# Fitting a minibinder to a DUF304 protein

The surface we are covering belongs to a DUF304 domain-containing protein from Cutibacterium. It combines helices, short strands and the loops between them, with hydrophobic and charged side chains close together.

Here is the target: MFIDNSAGPREFGPNDDASLELPAEGAYRVQEALRVMGWDPHHPRVFSQARGLVPVWLPLTAEITWGMLSIFLSNSDGIRDSIGGWFCFIFFLGTPVWILSDVTLRRYGVDYDKIWTRFGPFFYHQIRFTDITRFDIGGHRYKIWAGKTKINIDYHRYDYALVHLRLAEELHHRHIQLPQANITDPNWDEQAQIWRNILAADAYREHRDFYNTNPEQLAHLNALTPPPHHYDN

And here is our starting binder, 82 residues long: GGGFLLAHLALIILLRFFFKKAKKFLLNPNFDVNDSEDAEELQEIAFDYGTYTELYPEVFEEELKKFFPKYKSAEDFKIYFQ

This is the structural model for those sequences.
């Protein structure tokens, strides 16, 4: 006798196919995966500004495009007959299209190993946390360098817990240029202690319930605030 | 005004890319939340789903029926992202 019907016989008929294209267990797995990713700060994070900006820039771009095409096709004021007219057309059409493209296609992300930015399929830049030489964390802006390569993250509503954790881990075993101290400065050790505390506290604060229910992860985080026995560099 | 047709066409093109990616990913039985590529793709799909269904629900519904013809409404599709 079958009590669980997930593996039981399915009766097939002409009108019963729509609700089972994606299996019910697949729906449960996707929902659970999203919940775990939002709860556990170690999973990759991806963000964009599309939800905040697309509703404004899409209709704005459409209206500017309509207006510029109407002016250009009617040849108002001889705009099509001069190089200056073509420059105005390209600039006033190109700028809002470029902004809309940036808003809709730009993604920022972080995983355990790296921080990255992507513009659709065209551009991809990354900085591995192990290669970071300098960082600066301001109000809502994060600047991270690997030598001359820099990534700016300006989205202040992003969950930065993984970034803070990873920076604290790197700062705990190697020298990194701090916002207010070069590696050779005599106060570097004092500033490093302040930044280890700030980074660990920020990671903890953003996911307090996770750390309080996962004692091994909390112990790891607390191990990052004391100075290390030695630095790898 | 008159640019509304252009905005509608652009939205259809963006939704077609979204539904291609979503169909391919959601029919993959072997996704792994611990694999960073799968996790990133899932978060992007969920993010875009929320954006399109909140801001452009009628166009989303029309395009949904083209890519998932077995679904009778957007509500059937919603169980995978909410």
């Amino acid at each position: 006798m079958f009590i669980d019907n997930s593996a039981g016989p399915r009766e097939f008929g002409p009108n019963d196919d729509a609700s089972l294209e994606l299996p019910a267990e697949g729906a449960y797995r996707v929902q659970e995966a999203l919940r775990v990713m939002g709860w556990d700060p170690h999973h990759p994070r991806v963000f964009s500004q599309a939800r905040g900006l697309v509703p404004v820039w899409l209709p704005l771009t459409a209206e500017i495009t309509w207006g510029m095409l109407s002016i250009f096709l009617s040849n108002s004021d001889g705009i099509r007959d001069s190089i200056g007219g073509w420059f105005c057309f390209i600039f006033f059409l190109g700028t809002p299209v470029w902004i809309l493209s940036d808003v809709t296609l730009r993604r920022y992300g972080v995983d355990y190993d790296k921080i990255w930015t992507r513009f659709g399929p065209f551009f991809y830049h990354q900085i591995r946390f192990t290669d970071i030489t300098r960082f600066d964390i301001g109000g809502h802006r994060y600047k991270i360098w690997a030598g001359k390569t820099k990534i700016n993250i300006d989205y202040h509503r992003y969950d930065y817990a993984l970034v803070h954790l990873r920076l604290a881990e790197e700062l705990h075993h190697r020298h990194i240029q701090l916002p207010q101290a070069n590696i050779t400065d005599p106060n570097w050790d004092e500033q490093a202690q302040i930044w280890r505390n700030i980074l660990a506290a920020d990671a903890y604060r953003e996911h307090r319930d996770f750390y309080n229910t996962n004692p091994e992860q909390l112990a790891h985080l607390n191990a990052l605030t004391p100075p290390p026995h030695h630095y790898d560099n | 005004g008159g640019g509304f047709l252009l905005a509608h066409l652009a939205l259809i093109i963006l939704l077609r890319f979204f539904f291609k990616k979503a169909k391919k990913f959601l029919l993959n039985p072997n996704f792994d939340v611990n694999d960073s590529e799968d996790a990133e793709e899932l978060q992007e799909i969920a993010f875009d789903y929320g954006t399109y269904t909140e801001l452009y629900p009628e166009v989303f519904e029309e395009e949904l029926k083209k890519f998932f013809p077995k679904y009778k409404s957007a509500e059937d599709f919603k169980i995978y992202f909410q």

Every structure here is computed, and every gain, loss or tie is an estimate from calculation, with nothing measured. We change only the binder, each time building on the best version so far, which we call the working design.

## The first helix and its surroundings

We begin with Gly3→Asp/Ala39→Leu/Tyr80→Phe, in helices 1, 2 and 4. The starting binder has no reliable placement on the target, so we cannot say what the old residues touch. Predicted binding is reduced. The variant has no reliable placement either, leaving no contacts to explain the result, and we stay with the start.

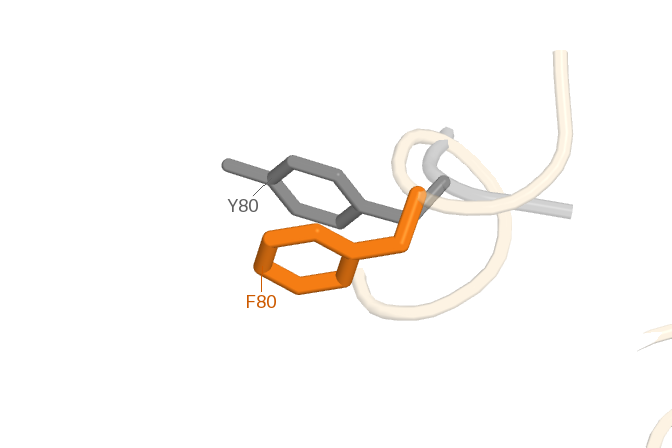
Tyr80→Phe has no target residue near enough to draw; in these close-ups, old side chains are gray, new ones orange and target residues blue. Here and below, any dashes link polar atoms that lie close in one sampled model; the text counts only contacts that most of the models share.

From the same uncertain starting point, we try Ala7→Val/Phe17→Trp in helix 1, together with Tyr71→Lys in helix 4. Predicted affinity rises sharply, and this becomes the working design. The binder now has a defined pose, with Val7 against target Leu58, while Trp17 and Lys71 make no consistent contact. A larger hydrophobic group at position 7 may help seat the helix, but we cannot divide the credit among the three changes.

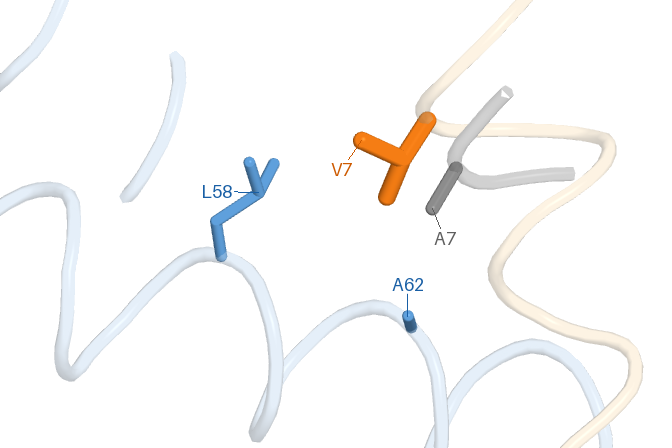
Ala7→Val is shown with target Leu58 and Ala62.

Next comes Asn28→Gly, in the loop after helix 1, where the asparagine only grazes target Arg29. This design is a much poorer predicted binder, and its placement becomes uncertain. So faint a contact hardly explains the loss. Perhaps glycine's flexibility loosens a loop that needs to hold its shape.

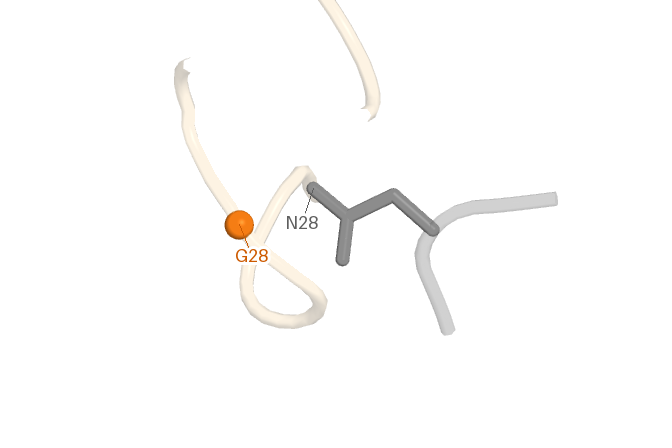
Asn28→Gly is superimposed on the working design, with no target residue near enough to draw.

Back in helix 1, Leu14→Asp replaces a side chain that lightly brushes target Thr104 and Leu105. Predicted binding is greatly improved, and we carry the change forward. Asp14 rests against target Leu105 and Pro121, and the contacts along the helix rearrange: Val7 trades target Leu58 for Val97, Ile13 meets target Phe122, and Trp17 meets target Arg118. A short, negative side chain probably suits the neighborhood of that positive arginine better than leucine does.

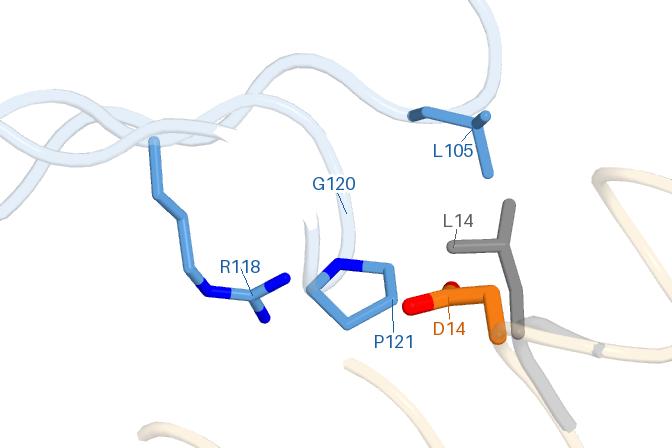
Leu14→Asp is shown with target Leu105, Arg118, Gly120 and Pro121.

## The second helix and the contacts around it

Now consider Leu26→Phe/Ala39→Asn/Asp76→Glu. Ala39, in helix 2, lies against target Pro44, while Leu26 in helix 1 and Asp76 in helix 4 just reach target Val30 and Leu22, respectively. The combination is expected to hurt, so we leave it behind. Phe26 meets target Leu22, and Asn39 adds target Met37 and a hydrogen bond to His43. However, Glu76 sits near the like charge of target Glu21, and binder Gln43 loses a hydrogen bond to the target's backbone. Those costs may outweigh the additions.

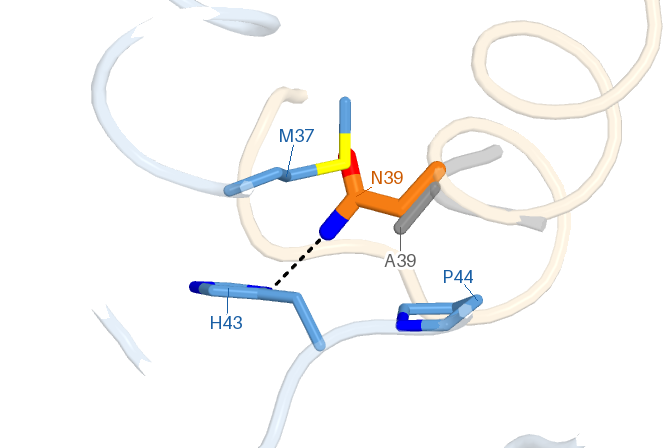
Ala39→Asn is shown with target Met37, His43 and Pro44.

With Phe47→His/Phe77→Val/Phe81→Val, we replace three phenylalanines. The binder's Phe47, in helix 2, covers the target's Val46, Phe47, Ser48 and Arg107; the other two, in helix 4, skim target Leu22 and Val30. The design is inferior by the score. His47 keeps the same neighbors and adds a hydrogen bond to target Ser48, but neither valine holds a contact, and packing elsewhere is reshuffled. Lost hydrophobic surface is a plausible cause, though we cannot assign it to one position.

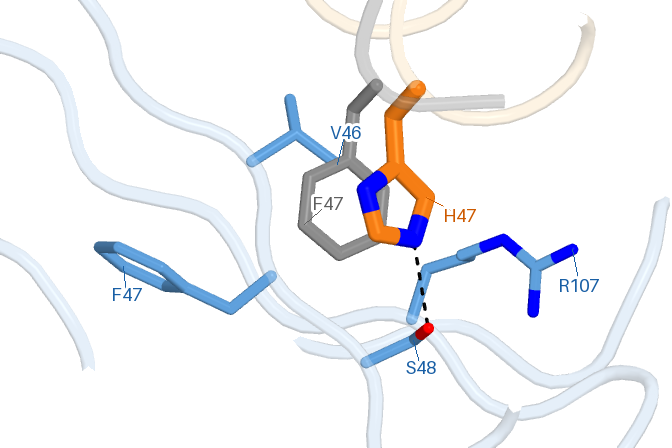
Binder Phe47→His is shown with target Val46, Phe47, Ser48 and Arg107.

Our next design is Pro29→Arg/Tyr52→Gln/Leu55→Glu. The backbone of loop residue Pro29 hydrogen-bonds to target Arg29. In helix 2, Tyr52 hydrogen-bonds to target Arg107, and Leu55 nestles among target Ala50, Arg51, Val54 and Pro55. Predicted affinity falls steeply, and no dependable pose remains. Putting a charge into the leucine's largely hydrophobic site could be costly, as could placing arginine beside arginine or removing the tyrosine's bond.

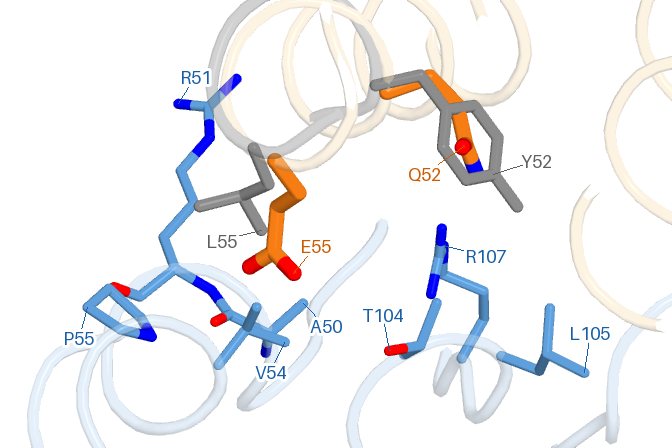
Leu55→Glu and Tyr52→Gln are superimposed on the working design near target Ala50, Arg51, Val54, Pro55 and Arg107.

Leu42→Tyr alters a single helix 2 residue, one that sits against target Leu34 and Met37. Predicted binding is strongly reduced. The tyrosine lies against target Val30 and Ala33 instead. Binder Phe31 loses target Val30, binder Ala46 loses target Leu34, and binder Gln43 loses its hydrogen bond. The long ring seems too bulky for the leucine's place, and so disturbs its neighbors.

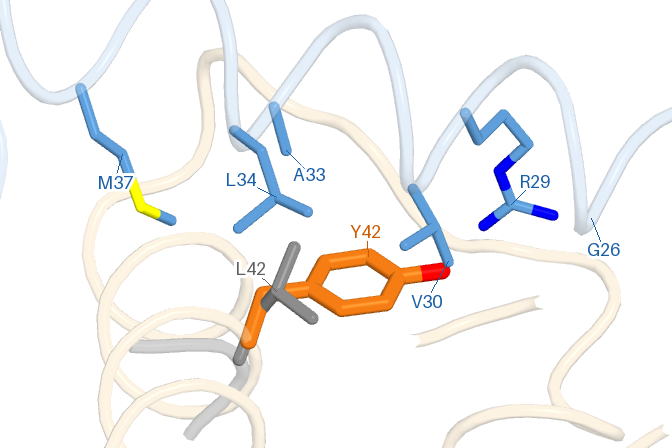
Leu42→Tyr is shown with target Val30, Ala33, Leu34 and Met37.

Now we take Phe4→His/Glu54→Leu/Tyr56→Phe. Phe4, early in helix 1, rests on target Thr61, Ala62 and Thr65. Glu54, in helix 2, forms a salt bridge with target Arg51, and Tyr56, in the following loop, touches target Val54 and hydrogen-bonds to Thr104. The result is far inferior by the score. The binder shifts, none of the new residues keeps a stable contact, and Val7, Ile13 and Asp14 lose target partners. Leucine cannot make the salt bridge and phenylalanine lacks the hydroxyl, so we have probably removed several supports at once.

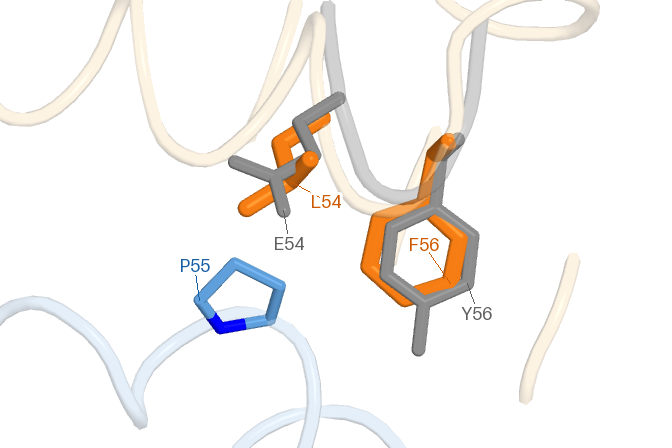
Tyr56→Phe and Glu54→Leu are shown in superposition near target Pro55.

Gln43→Glu puts a charge on a helix 2 residue that touches target Met37 and Pro44 and hydrogen-bonds to the proline's backbone. Predicted binding is essentially unchanged, and we keep glutamine. The glutamate lies against target Arg45 and Val46 instead. It cannot donate the old hydrogen bond, but the new surroundings may compensate.

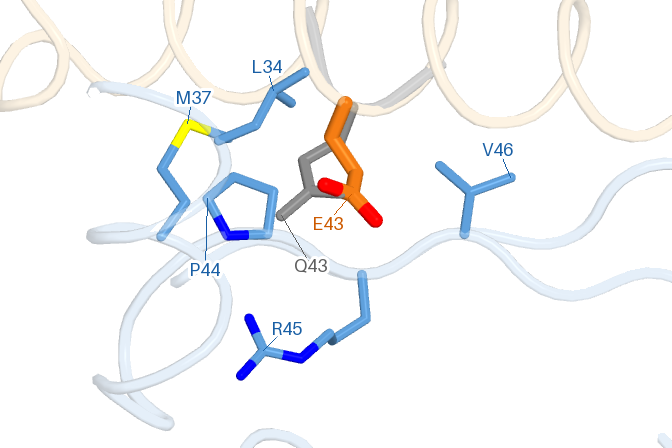
Gln43→Glu is shown with target Met37, Pro44, Arg45 and Val46.

One turn earlier, Ala39→Thr enlarges the small residue facing target Pro44. The two designs are about level by the score, so alanine stays. Threonine reaches target Met37 as well as Pro44. There appears to be room here, but little reward for filling it.

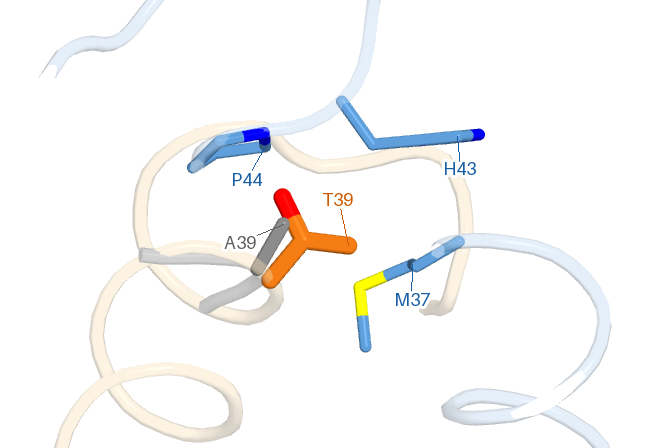
Ala39→Thr is shown with target Met37, His43 and Pro44.

We revisit that position in Leu27→Ile/Ala39→Phe/Ile79→Trp. Ala39 touches target Pro44, Leu27 in helix 1 touches target Leu20, and the backbone of Ile79 in helix 4 hydrogen-bonds to target Gln31. This is a poorer predicted binder. Phe39 spreads over target Ala33, Met37, His43 and Pro44, Ile27 moves to target Pro23, and Trp79 adds target Ala27 while keeping its bond. Meanwhile, binder Glu40 trades its packing on target Trp116 for Asp111, another acid, and binder Ala46 loses target Leu34. The added bulk may push helix 2 out of its better fit.

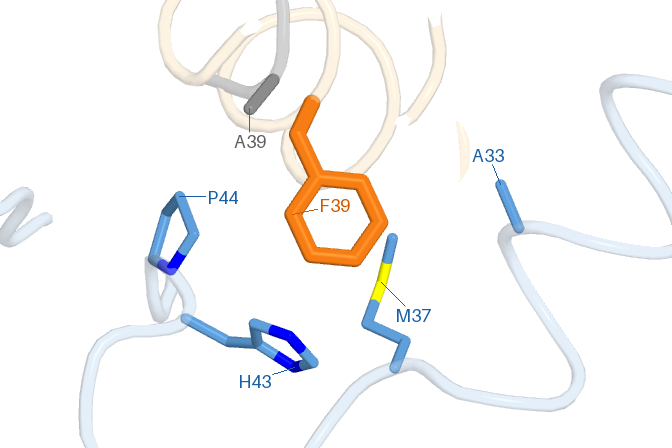
Ala39→Phe is shown with target Ala33, Met37, His43 and Pro44.

At the start of helix 2, Ser36→Pro replaces a residue on the fringe of target Pro44. Predicted affinity holds about steady, and we retain serine. The proline makes the same glancing contact. Helices often tolerate proline at their beginning, which may be why it costs so little.

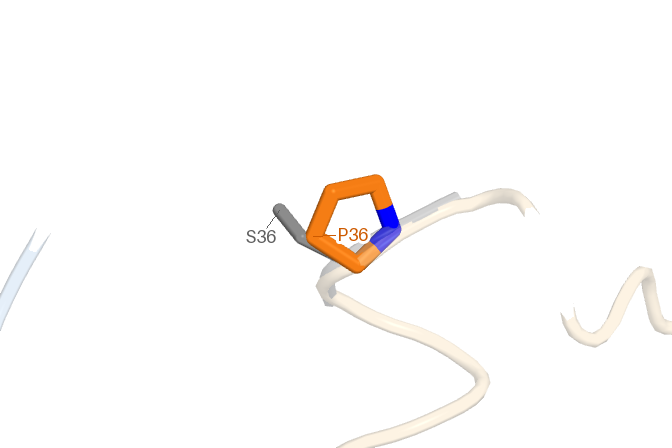
Ser36→Pro is shown with no target residue near enough to draw.

## The loops and the flanks

Val33→Ile lies in the loop leading into helix 2. The valine sits against target Ala33 and Met37, and its backbone hydrogen-bonds to target His43. This change is expected to help, and it joins the working design. Isoleucine preserves those interactions and extends its packing to target Val36 and His43. Its extra carbon probably fills spare hydrophobic space, while the similar branched shape leaves the backbone undisturbed.

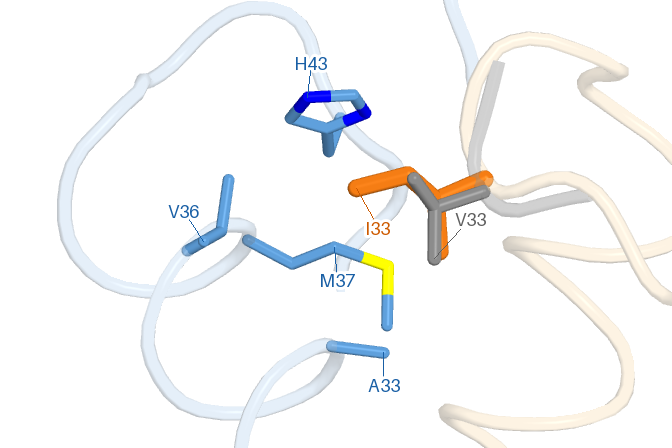
Val33→Ile is shown with target Ala33, Val36, Met37 and His43.

In the same loop, Pro29→Asp changes the residue whose backbone bonds to target Arg29. Predicted binding is much the same, so proline remains. Aspartate keeps the hydrogen bond, as we might expect of an interaction made through the backbone, and forms no salt bridge with the arginine.

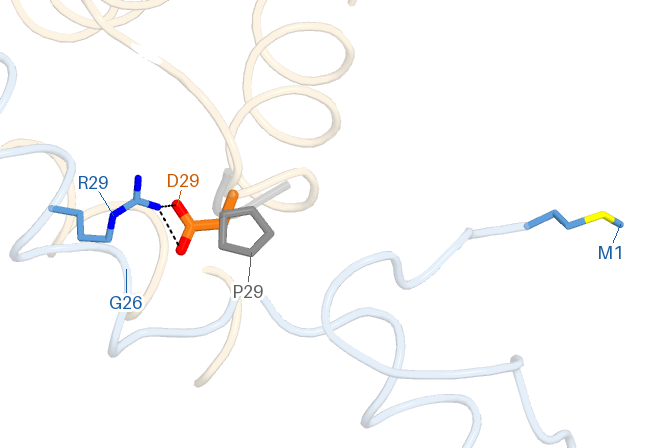
Pro29→Asp is shown with target Met1, Gly26 and Arg29.

Phe4→His/Tyr56→Trp/Phe77→Asp changes three aromatic residues. Phe4 lies on target Thr61, Ala62 and Thr65, Tyr56 on target Val54 and Thr104, and Phe77 on target Leu22. We get a large fall in predicted affinity, and the binder can no longer be placed reliably. Tryptophan lacks the hydroxyl for bonding to target Thr104, while histidine and aspartate are less suited to hydrophobic packing. Both designs that alter Phe4 and Tyr56 fare badly, but neither separates their effects.

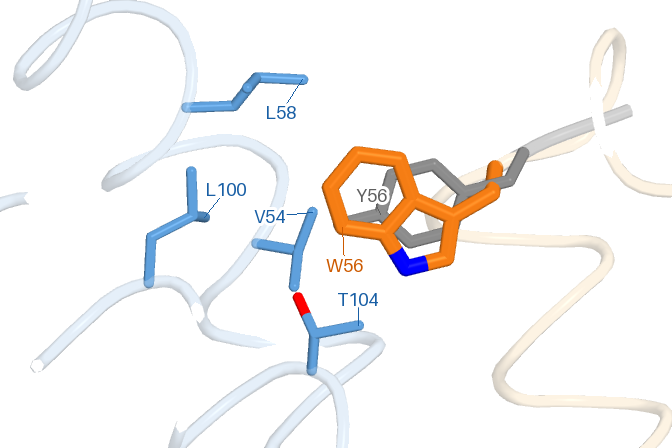
Tyr56→Trp is superimposed on the working design near target Val54, Leu58, Leu100 and Thr104.

Returning to helix 1, Trp17→Ile removes a broad ring that lies across target Arg118, Gly120 and Pro121. Predicted affinity scarcely moves, and we keep tryptophan. Isoleucine touches only target Pro121, and binder Phe31 loses its backbone hydrogen bond to target Arg29. The contacts do not explain why these losses cost so little.

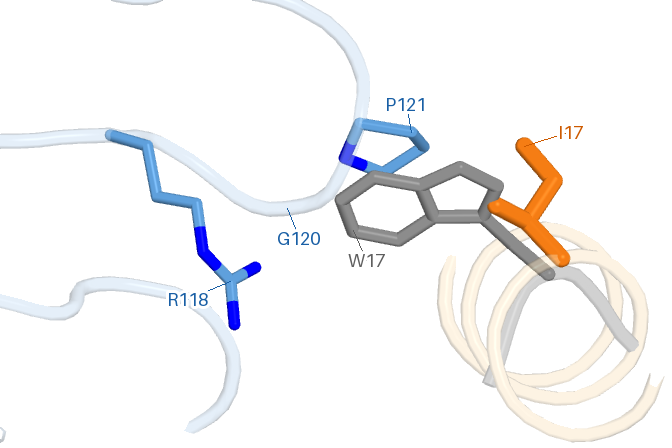
Trp17→Ile is shown with target Arg118, Gly120 and Pro121.

## The interface as a whole

Our best design carries Ala7→Val/Leu14→Asp/Phe17→Trp/Val33→Ile/Tyr71→Lys. It is a far better predicted binder than the start, with a confidently modelled interface.

Its sequence is: GGGFLLVHLALIIDLRWFFKKAKKFLLNPNFDINDSEDAEELQEIAFDYGTYTELYPEVFEEELKKFFPKKKSAEDFKIYFQ

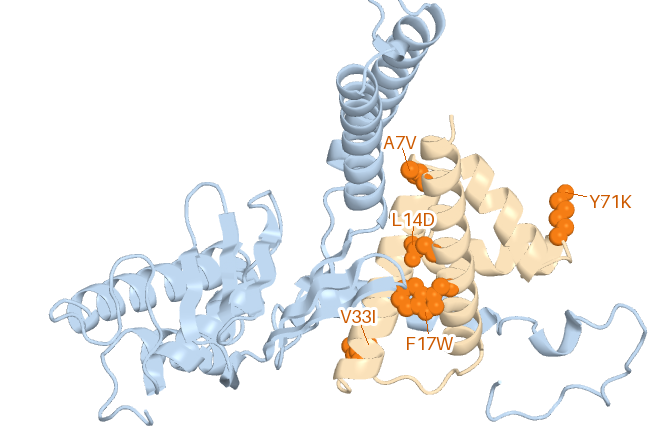
The final complex has the target in pale blue, the binder in pale orange, and side chains that differ from the start as orange spheres.

So what does this target want? The predictions favor closely fitted aliphatic side chains against its helix bearing Ala33, Leu34, Val36 and Met37: isoleucine at binder position 33 and leucine at 42. They also favor aspartate at binder position 14, which in the final model forms a salt bridge with target Arg118. Binder Glu44 and Asp48 pair with that arginine too, and Glu40 pairs with target Lys114, although these three are never changed.

With less certainty, because the changes come in groups, the predictions favor hydrophobic residues at binder positions 4, 7, 47, 55 and 77, glutamate at 54 for target Arg51, and tyrosines at 52 and 56 for hydrogen bonding. Binder positions 17, 29, 36, 39 and 43 each tolerate an alternative without gaining from it.

The predictions argue against glycine at binder position 28, tyrosine at 42 and, more tentatively, a longer acid near target Glu21. Above all, they favor added bulk only where it fits while leaving the neighboring contacts in place.